The target is a YceI family protein from Sphingobacteriaceae.

Target sequence: MKTSGLLLCLFFALGAHAQGTVYTSKEIKSRIYSEAPMENIEAVSAKGISVLNAATGEIQVTIPIRSFQFKKSLMQEHFNENYLESDKYPNAVFKGRINGPLTLTDGEYKVTVTGDLDVHGVKQQRTISGTIRISKGVVSINSVFMVMCKDHNIKIPTLVFKNIAESIQVSISGNYTIYSAPKP

Starting 67-residue minibinder: EKKYDEDFDEFLKPLEKKFEKKKKENGIDEEELEELMADAIIPYIVTMMGLRNGNPYDLEEFIKLLQ

Predicted starting complex, target first:
Amino acid sequence: MKTSGLLLCLFFALGAHAQGTVYTSKEIKSRIYSEAPMENIEAVSAKGISVLNAATGEIQVTIPIRSFQFKKSLMQEHFNENYLESDKYPNAVFKGRINGPLTLTDGEYKVTVTGDLDVHGVKQQRTISGTIRISKGVVSINSVFMVMCKDHNIKIPTLVFKNIAESIQVSISGNYTIYSAPKP
Amino acid sequence: EKKYDEDFDEFLKPLEKKFEKKKKENGIDEEELEELMADAIIPYIVTMMGLRNGNPYDLEEFIKLLQ
């Protein structure tokens, strides 16, 4: 095994195929919200990661479940232990492709993305609407969509959250920068 | 191809185990571990996207780099 040889291979591959077209983020913000009679369910994660291949339209967003912060620690504990089972299913993952061509010219573009949303170990194909803003080399995304708890086998006790909406509003936003291969 | 598309969770499990071991040995806190994980996951995803698009990068060599 030669570290130098691997770095050279990575440099050639990135230089030939992905230079200037791959965008990444380590700061994807995700907010979940549902109105409930006793207390609204709300949590925010700022630790999502994402890769966008602007040449192909492929995108992956990975959000660590344990990174969601609730105002009340008991709610956060239930979310991780009872609802999402984050020890067993540590990430929410979306893998998809932007429908239609993507232009890197400055502007704001309404897009749809079709792919698999894997939450709680259950994959569901979704087509999700969002906005991509491109400004001076920075790519930003924004999307709001609904996720049904039953579609991902998420069970919430009715005694605790009677009349919890079956759907959870998810808001995704973040900024990407151009991906650069690691240097030696 | 099927292995690469279905193997994200299989990629993550040994990586998490390696970083949890490093956390225990080196006293890395939870936030530092998350940063290390992100730094490893992003190149993996880029590589997998490149392979699906005919990128010649060898996934096995990339995984060895993470060791």

All structures and binding outcomes here come from computation rather than experiment.

## Mutant 1

Introducing E16D/E31D/P56K/E61D into the starting binder, the first template, kept its predicted affinity about the same, and the swaps were not retained. In helix 2, D31 preserved the salt bridge that E31 had made with target K47, suggesting that either acid could reach this lysine. In helix 1, D16 lost a marginal contact with target P90 and N91. Binder positions 56 and 61 had no steady contact before or after.

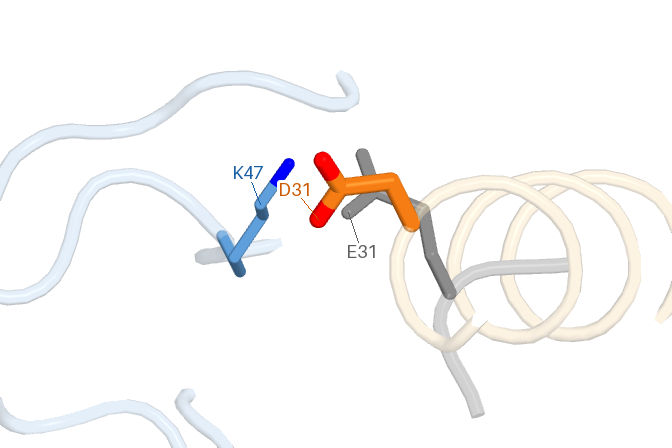
E31D beside target K47, with the old side chain in gray, the new one in orange and the target in blue. Here and below, any dashes link polar atoms that lie close in one sampled model; some don't hold up in repeat predictions, and the text doesn't count them.

## Mutant 2

Relative to the template, E61A/K64Q did little to alter the predicted association, so the template stayed. Both positions lay in helix 3, and neither engaged the target steadily with either side chain. Removing their charges probably cost little because they had no partners across the interface.

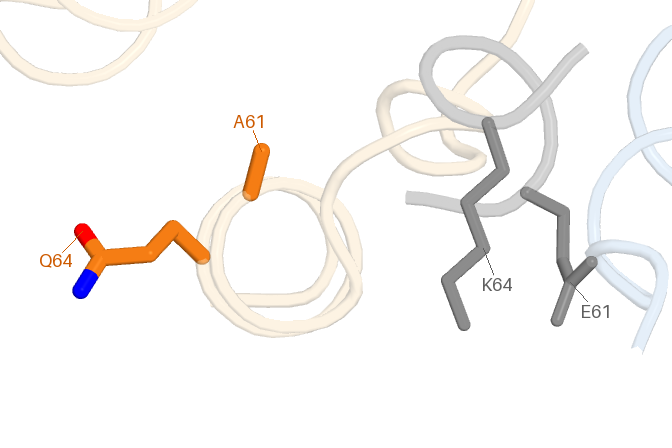
E61A/K64Q, with the old binder laid onto the new pose and no target residue close enough to draw.

## Mutant 3

E34S/I41N/I42V/I45T was expected to lower affinity sharply and was discarded. All the swaps fell in helix 2, where I41 had rested on target I49, I42 on target T24, K26 and Y179, and I45 on target V51 and Q60. Binder E34 had only grazed target K47. The mutant could not be placed reliably, but making a hydrophobic face smaller and more polar plausibly weakened its hold.

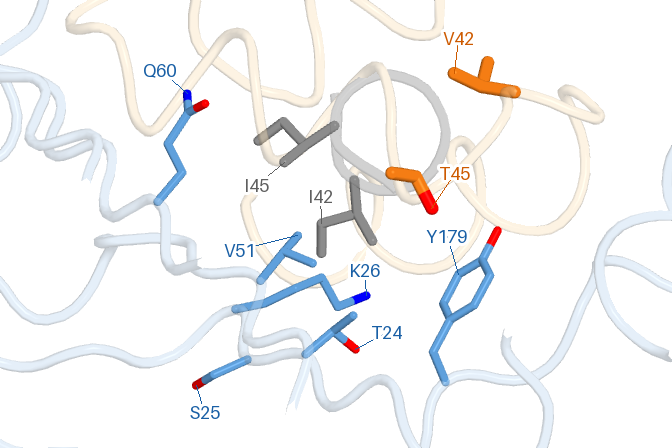
I42V/I45T laid onto the earlier design's pose, near target T24, K26, V51, Q60 and Y179.

## Mutant 4

The prediction was that F8Y/M49I weakened binding, and it was set aside. Binder F8, in helix 1, had lain against target strand residues T62 and V93, while M49, in helix 2, had spread over target V51, E58, I59 and Q60. No dependable binding mode emerged. Tyrosine's hydroxyl may have been awkward to bury, or branched isoleucine may have lacked methionine's flexible reach.

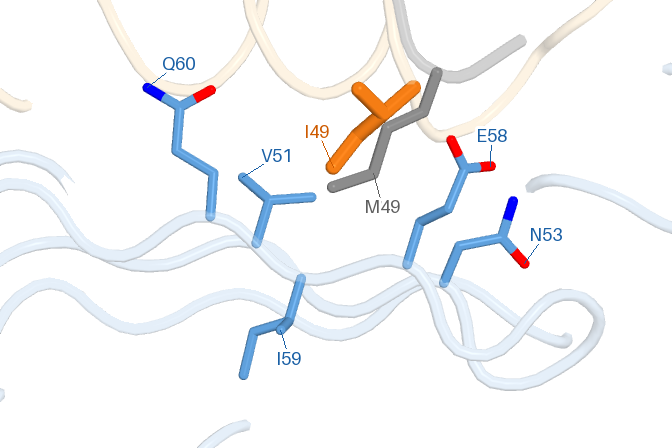
M49I among target V51, N53, E58, I59 and Q60.

## Mutant 5

With F8W/E35R/V46Q/E61D, the modelled interaction was undermined, and the template was kept. The mutant's position on the target was uncertain, and several causes were possible. E35R put a positive charge where the binder had formed a salt bridge with target K26. V46Q brought a polar amide to a contact with target V22, V51 and Y179, and F8W enlarged the ring beside target V93. E61D had already been tolerated in mutant 1.

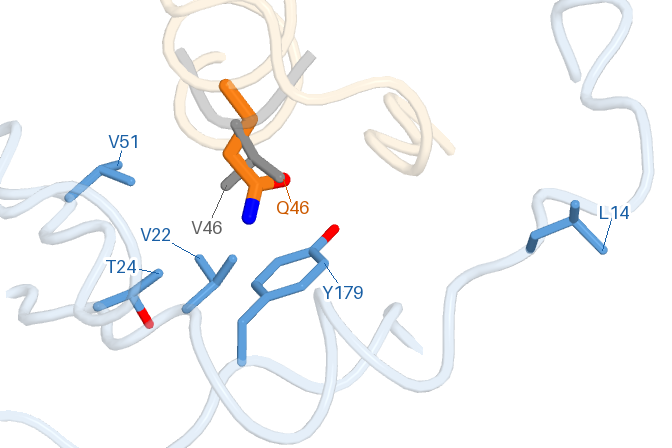
V46Q near target L14, V22, T24, V51 and Y179.

## Mutant 6

Introducing P56S/E61L left predicted affinity roughly where it was, and neither swap was adopted. Binder L61 gained a hydrophobic contact with target L10 and F11, while S56, in a loop, stayed unengaged. The binder also shifted, and its E31 lost the salt bridge with target K47. The gain and loss may have cancelled out.

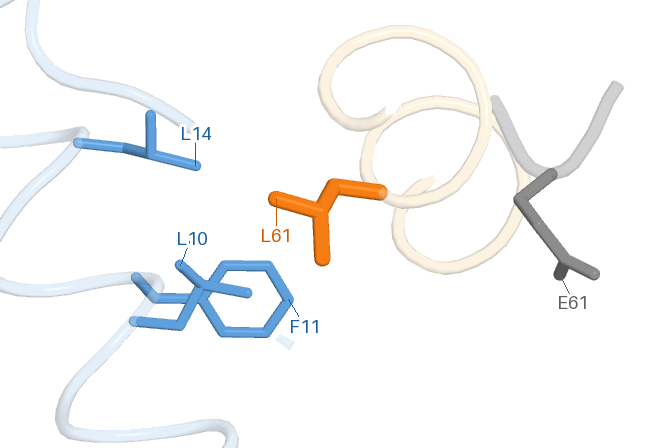
E61L beside target L10, F11 and L14, with the old binder laid onto the new pose.

## Mutant 7

Relative to the template, E16D/N55D/Y57L/E61D made no clear difference to the computed association and was not kept. Binder D16 only brushed target P90, much as E16 had, and D55 came into faint contact with target A18. Positions 57 and 61 of the binder remained without steady partners, so little changed at the interface.

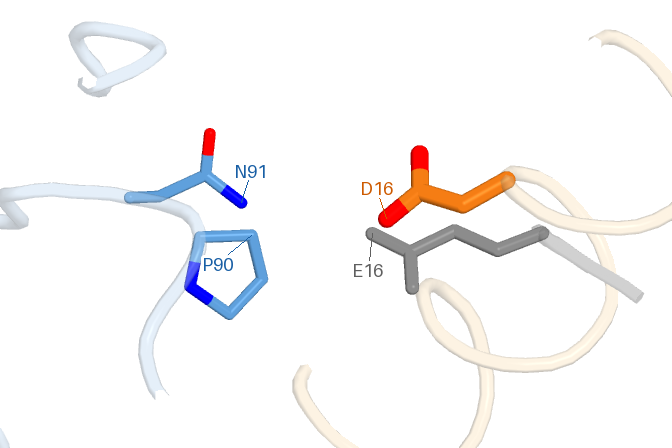
E16D beside target P90 and N91.

## Mutant 8

E34D/L65K was expected to raise affinity, and it became the template. Binder E34 had hardly reached target K47, whereas the shorter D34 settled against it. An acid held close to this loop lysine was a plausible source of the gain. Binder position 65, in helix 3, made no steady contact as leucine or lysine, although an indirect contribution could not be excluded.

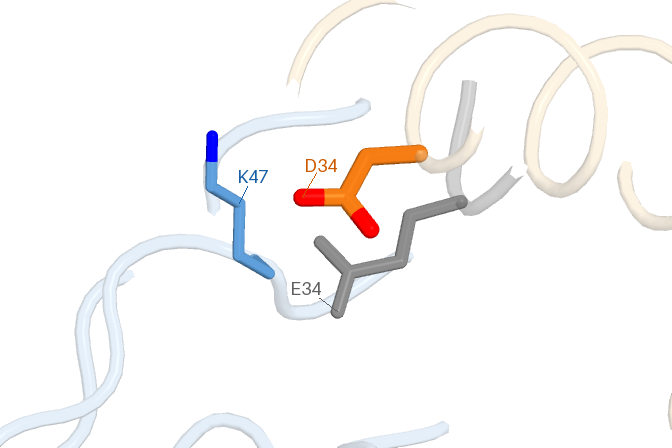
E34D beside target K47.

## Mutant 9

The prediction was that F8N/V46W greatly weakened binding, so it was dropped. Binder F8 had covered target V93, and V46 had fitted against target V51 and Y179. Without a trustworthy model of the mutant complex, the cause could only be inferred. Asparagine removed a nonpolar ring at one site, while tryptophan may have overcrowded the other.

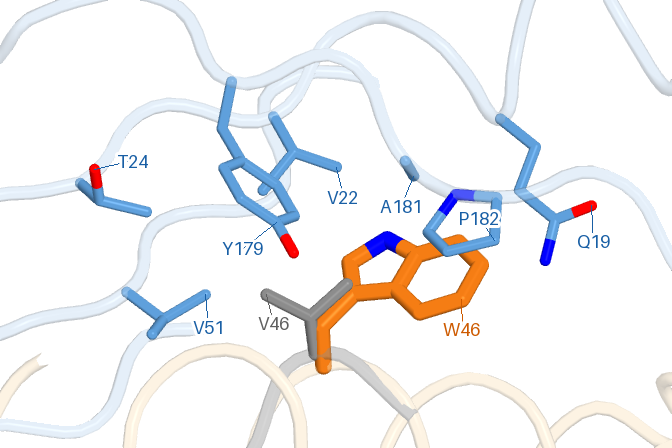
V46W near target V22, T24, V51 and Y179.

## Mutant 10

With E35D/I41M/I42N/I45Y, the predicted interaction was severely undermined, and the template stood. No reliable placement was found. I42N put an amide into the largely nonpolar contact with target T24, K26, I49 and Y179, and I45Y forced a large ring toward target V51 and Q60. Either could have disrupted the seating of helix 2. I41M also reshaped the contact with target I49, and E35D shortened the acid paired with target K26.

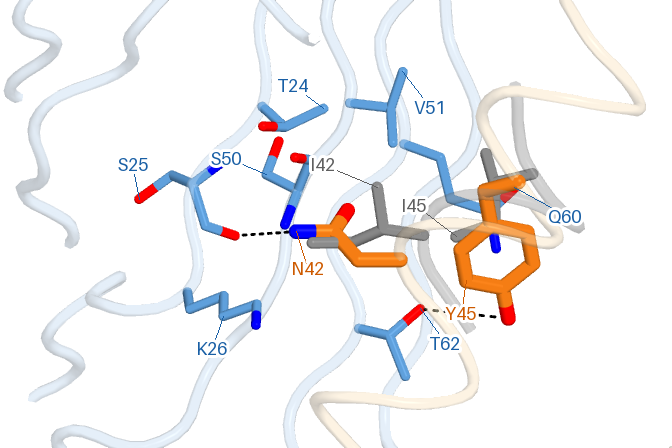
I42N/I45Y near target T24, K26, V51, Q60 and T62.

## Mutant 11

Introducing F8D/E16P lowered predicted affinity steeply, and the mutant was rejected. In the template, binder F8 lay on target V93, while E16 rested on target P90 and hydrogen-bonded to N91. The mutant had no convincing bound position. Aspartate replaced a hydrophobic contact with a charge, and proline both removed a hydrogen-bonding side chain and risked kinking helix 1.

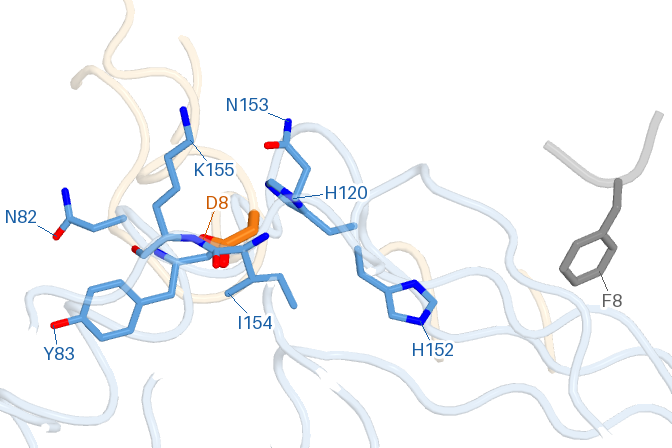
F8D laid onto the earlier design's pose, with target residues including N82, Y83, H120 and I154.

## Mutant 12

Relative to the template, D5E/A38V/I41T/V46I weakened the modelled association and was not retained. Binder D5, in helix 1, had formed salt bridges with target K95 and K123, but E5 held neither. V38 and T41 kept their predecessors' contacts, and I46 added one with target V22.

The binder shifted, however, and its E16, D34 and E35 lost their contacts with target P90, K47 and K26, respectively. Extra bulk at binder positions 38 and 46 may have displaced helix 2, or the longer acid at position 5 may have fitted poorly.

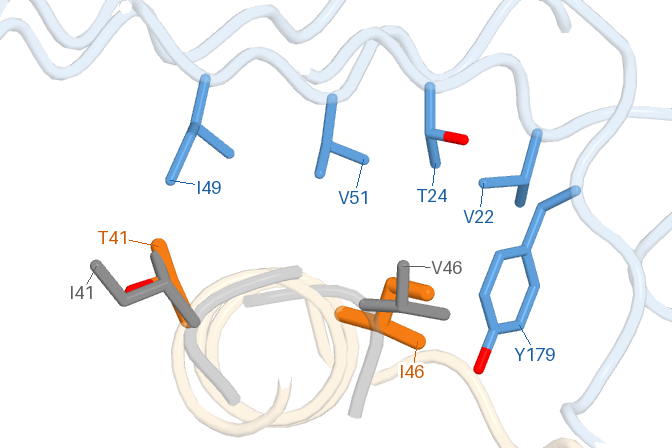
V46I/I41T near target V22, T24, I49, V51 and Y179.

## Mutant 13

E16L/E31W/A38L/V46A was expected to reduce affinity greatly and was discarded. Its binding mode was unresolved. The first two swaps removed the groups that had hydrogen-bonded to target N91 and paired with target K47. A38L added bulk where a methyl group had met target K26 and I49, while V46A may have left a gap over target V51 and Y179.

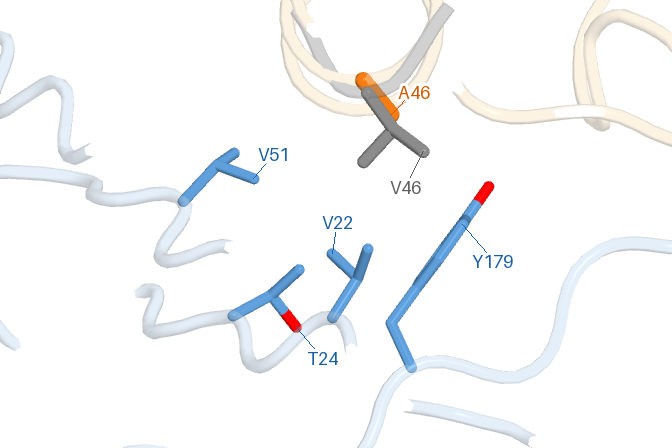
V46A near target V22, T24, V51 and Y179.

## Mutant 14

The prediction was that D9K/E35D/I45V/P56K strengthened binding, and it became the template. Binder D9 had lacked a steady partner, but K9 formed a salt bridge with target D118, a likely benefit of the charge reversal. V45 retained the contacts with target V51 and Q60. Together with the threonine and tyrosine mutants, this suggested that the position suited a compact aliphatic side chain.

Binder D35 gave up the salt bridge with target K26, which was therefore not essential, and K56 remained unengaged. Elsewhere, binder Y4 gained contact with target Q60, and binder P43 lost contact with target P182.

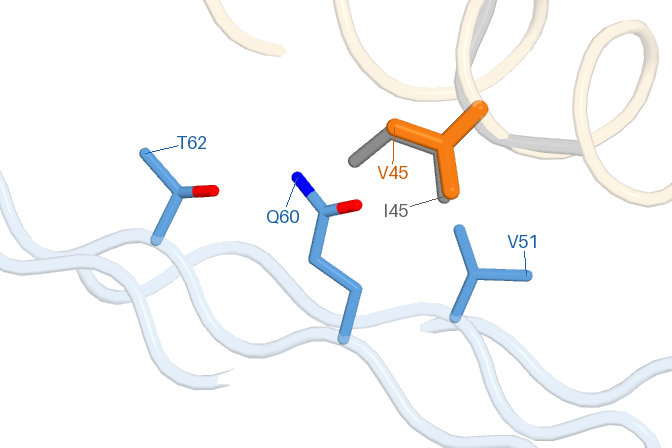
I45V beside target V51, Q60 and T62.

## Mutant 15

With Y4A/E16D/L51N/L66V, the predicted interaction was reinforced, and this mutant became the template. The swapped residues' own contacts did not explain the gain. Binder A4 lost tyrosine's hydrogen bond to target Q60 and only skimmed target K95, while binder N51 lost leucine's contacts with target V22 and N53. D16 kept the contacts with target P90 and N91, and V66 had no steady partner.

Small adjustments elsewhere may have mattered more. Binder E20 came against target R66, D34 formed a salt bridge with target K47, and V46 reached target V22, although F8 left target T62 and I42 left target K26.

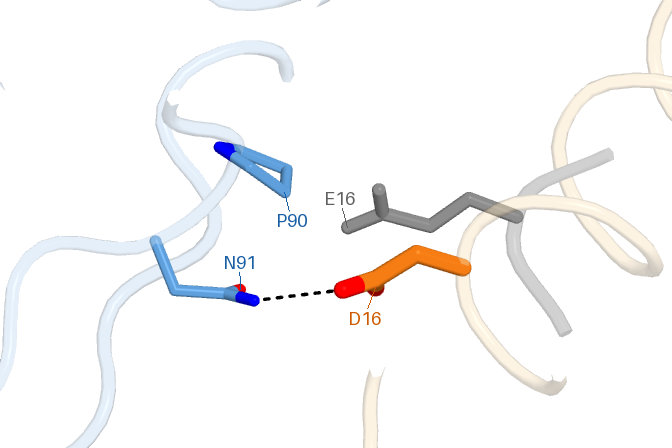
E16D next to target P90 and N91.

## Mutant 16

Introducing D5P/D16L/R52Y/K65A sharply lowered predicted affinity, and the template was retained. Binder P5 lost the salt bridges with target K95 and K123, and Y52 lost arginine's salt bridge with target E58. L16 still touched target P90 but could not hydrogen-bond to N91, while position 65 stayed out of contact.

The binder shifted, restoring its F8 contact with target T62 but breaking the salt bridges from its E20 and D34 to target R66 and K47. The combined loss of polar pairings probably drove the decline.

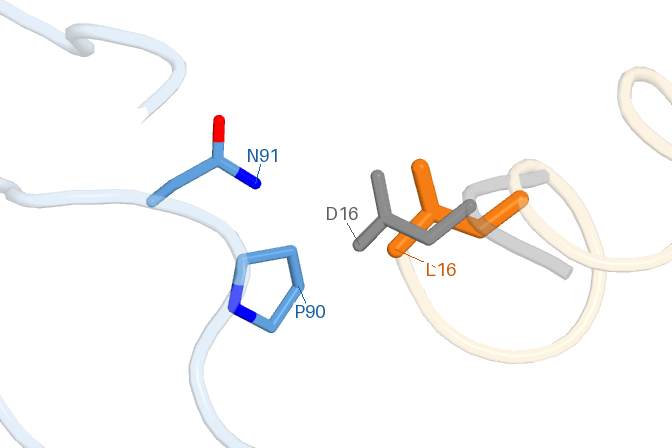
D16L beside target P90 and N91.

## What the predictions favor

Mutant 15 was the best design overall, with a confidently modelled interface and far better predicted binding than the start. It carried Y4A/D9K/E16D/E34D/E35D/I45V/L51N/P56K/L65K/L66V.

Final sequence: EKKADEDFKEFLKPLDKKFEKKKKENGIDEEELDDLMADAIIPYVVTMMGNRNGNKYDLEEFIKKVQ

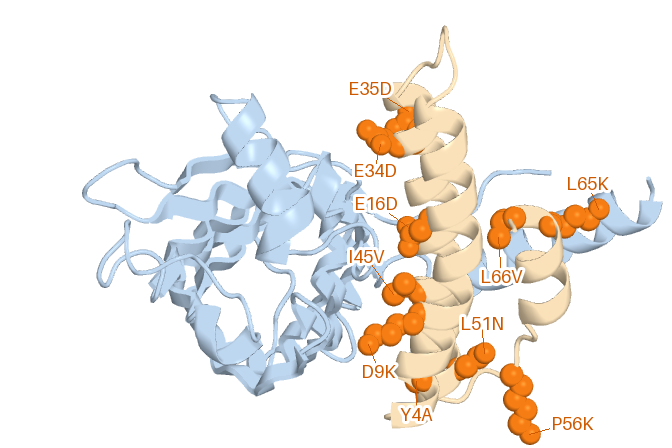
The final complex, with the target in pale blue, the binder in pale orange and side chains that differ from the start as orange spheres.

The predictions favored a closely fitted hydrophobic face on helix 2. Binder A38, I41, I42, V45, V46 and M49 covered a patch built from target V22, T24, I49, V51, I59 and Y179. The preferred side chains were alanine at 38, isoleucine at 41 and 42, valine or isoleucine at 45, valine at 46 and methionine at 49. In helix 1, phenylalanine at 8 was favored over target V93, and every mutant replacing it fared worse.

Around this core, the predictions favored complementary charges. Binder D5 paired with target K95 and K123, E20 with target R66, E31 and D34 with target K47, and D39 with target K26. Binder K9 and R52 met target D118 and E58. An acid at binder position 16 hydrogen-bonded to target N91, as binder N53 did to target E58. Binder T47, Y57, E61 and F62 also touched the target helix spanning L7 to H17, although earlier swaps at 57 and 61 were tolerated.

The changes to avoid, by these predictions, were polar or bulky residues in the hydrophobic core, shrinking binder V46, prolines at binder positions 5 and 16, and stripping several polar pairings at once. Because every mutant combined swaps, these preferences remained inferences rather than isolated effects.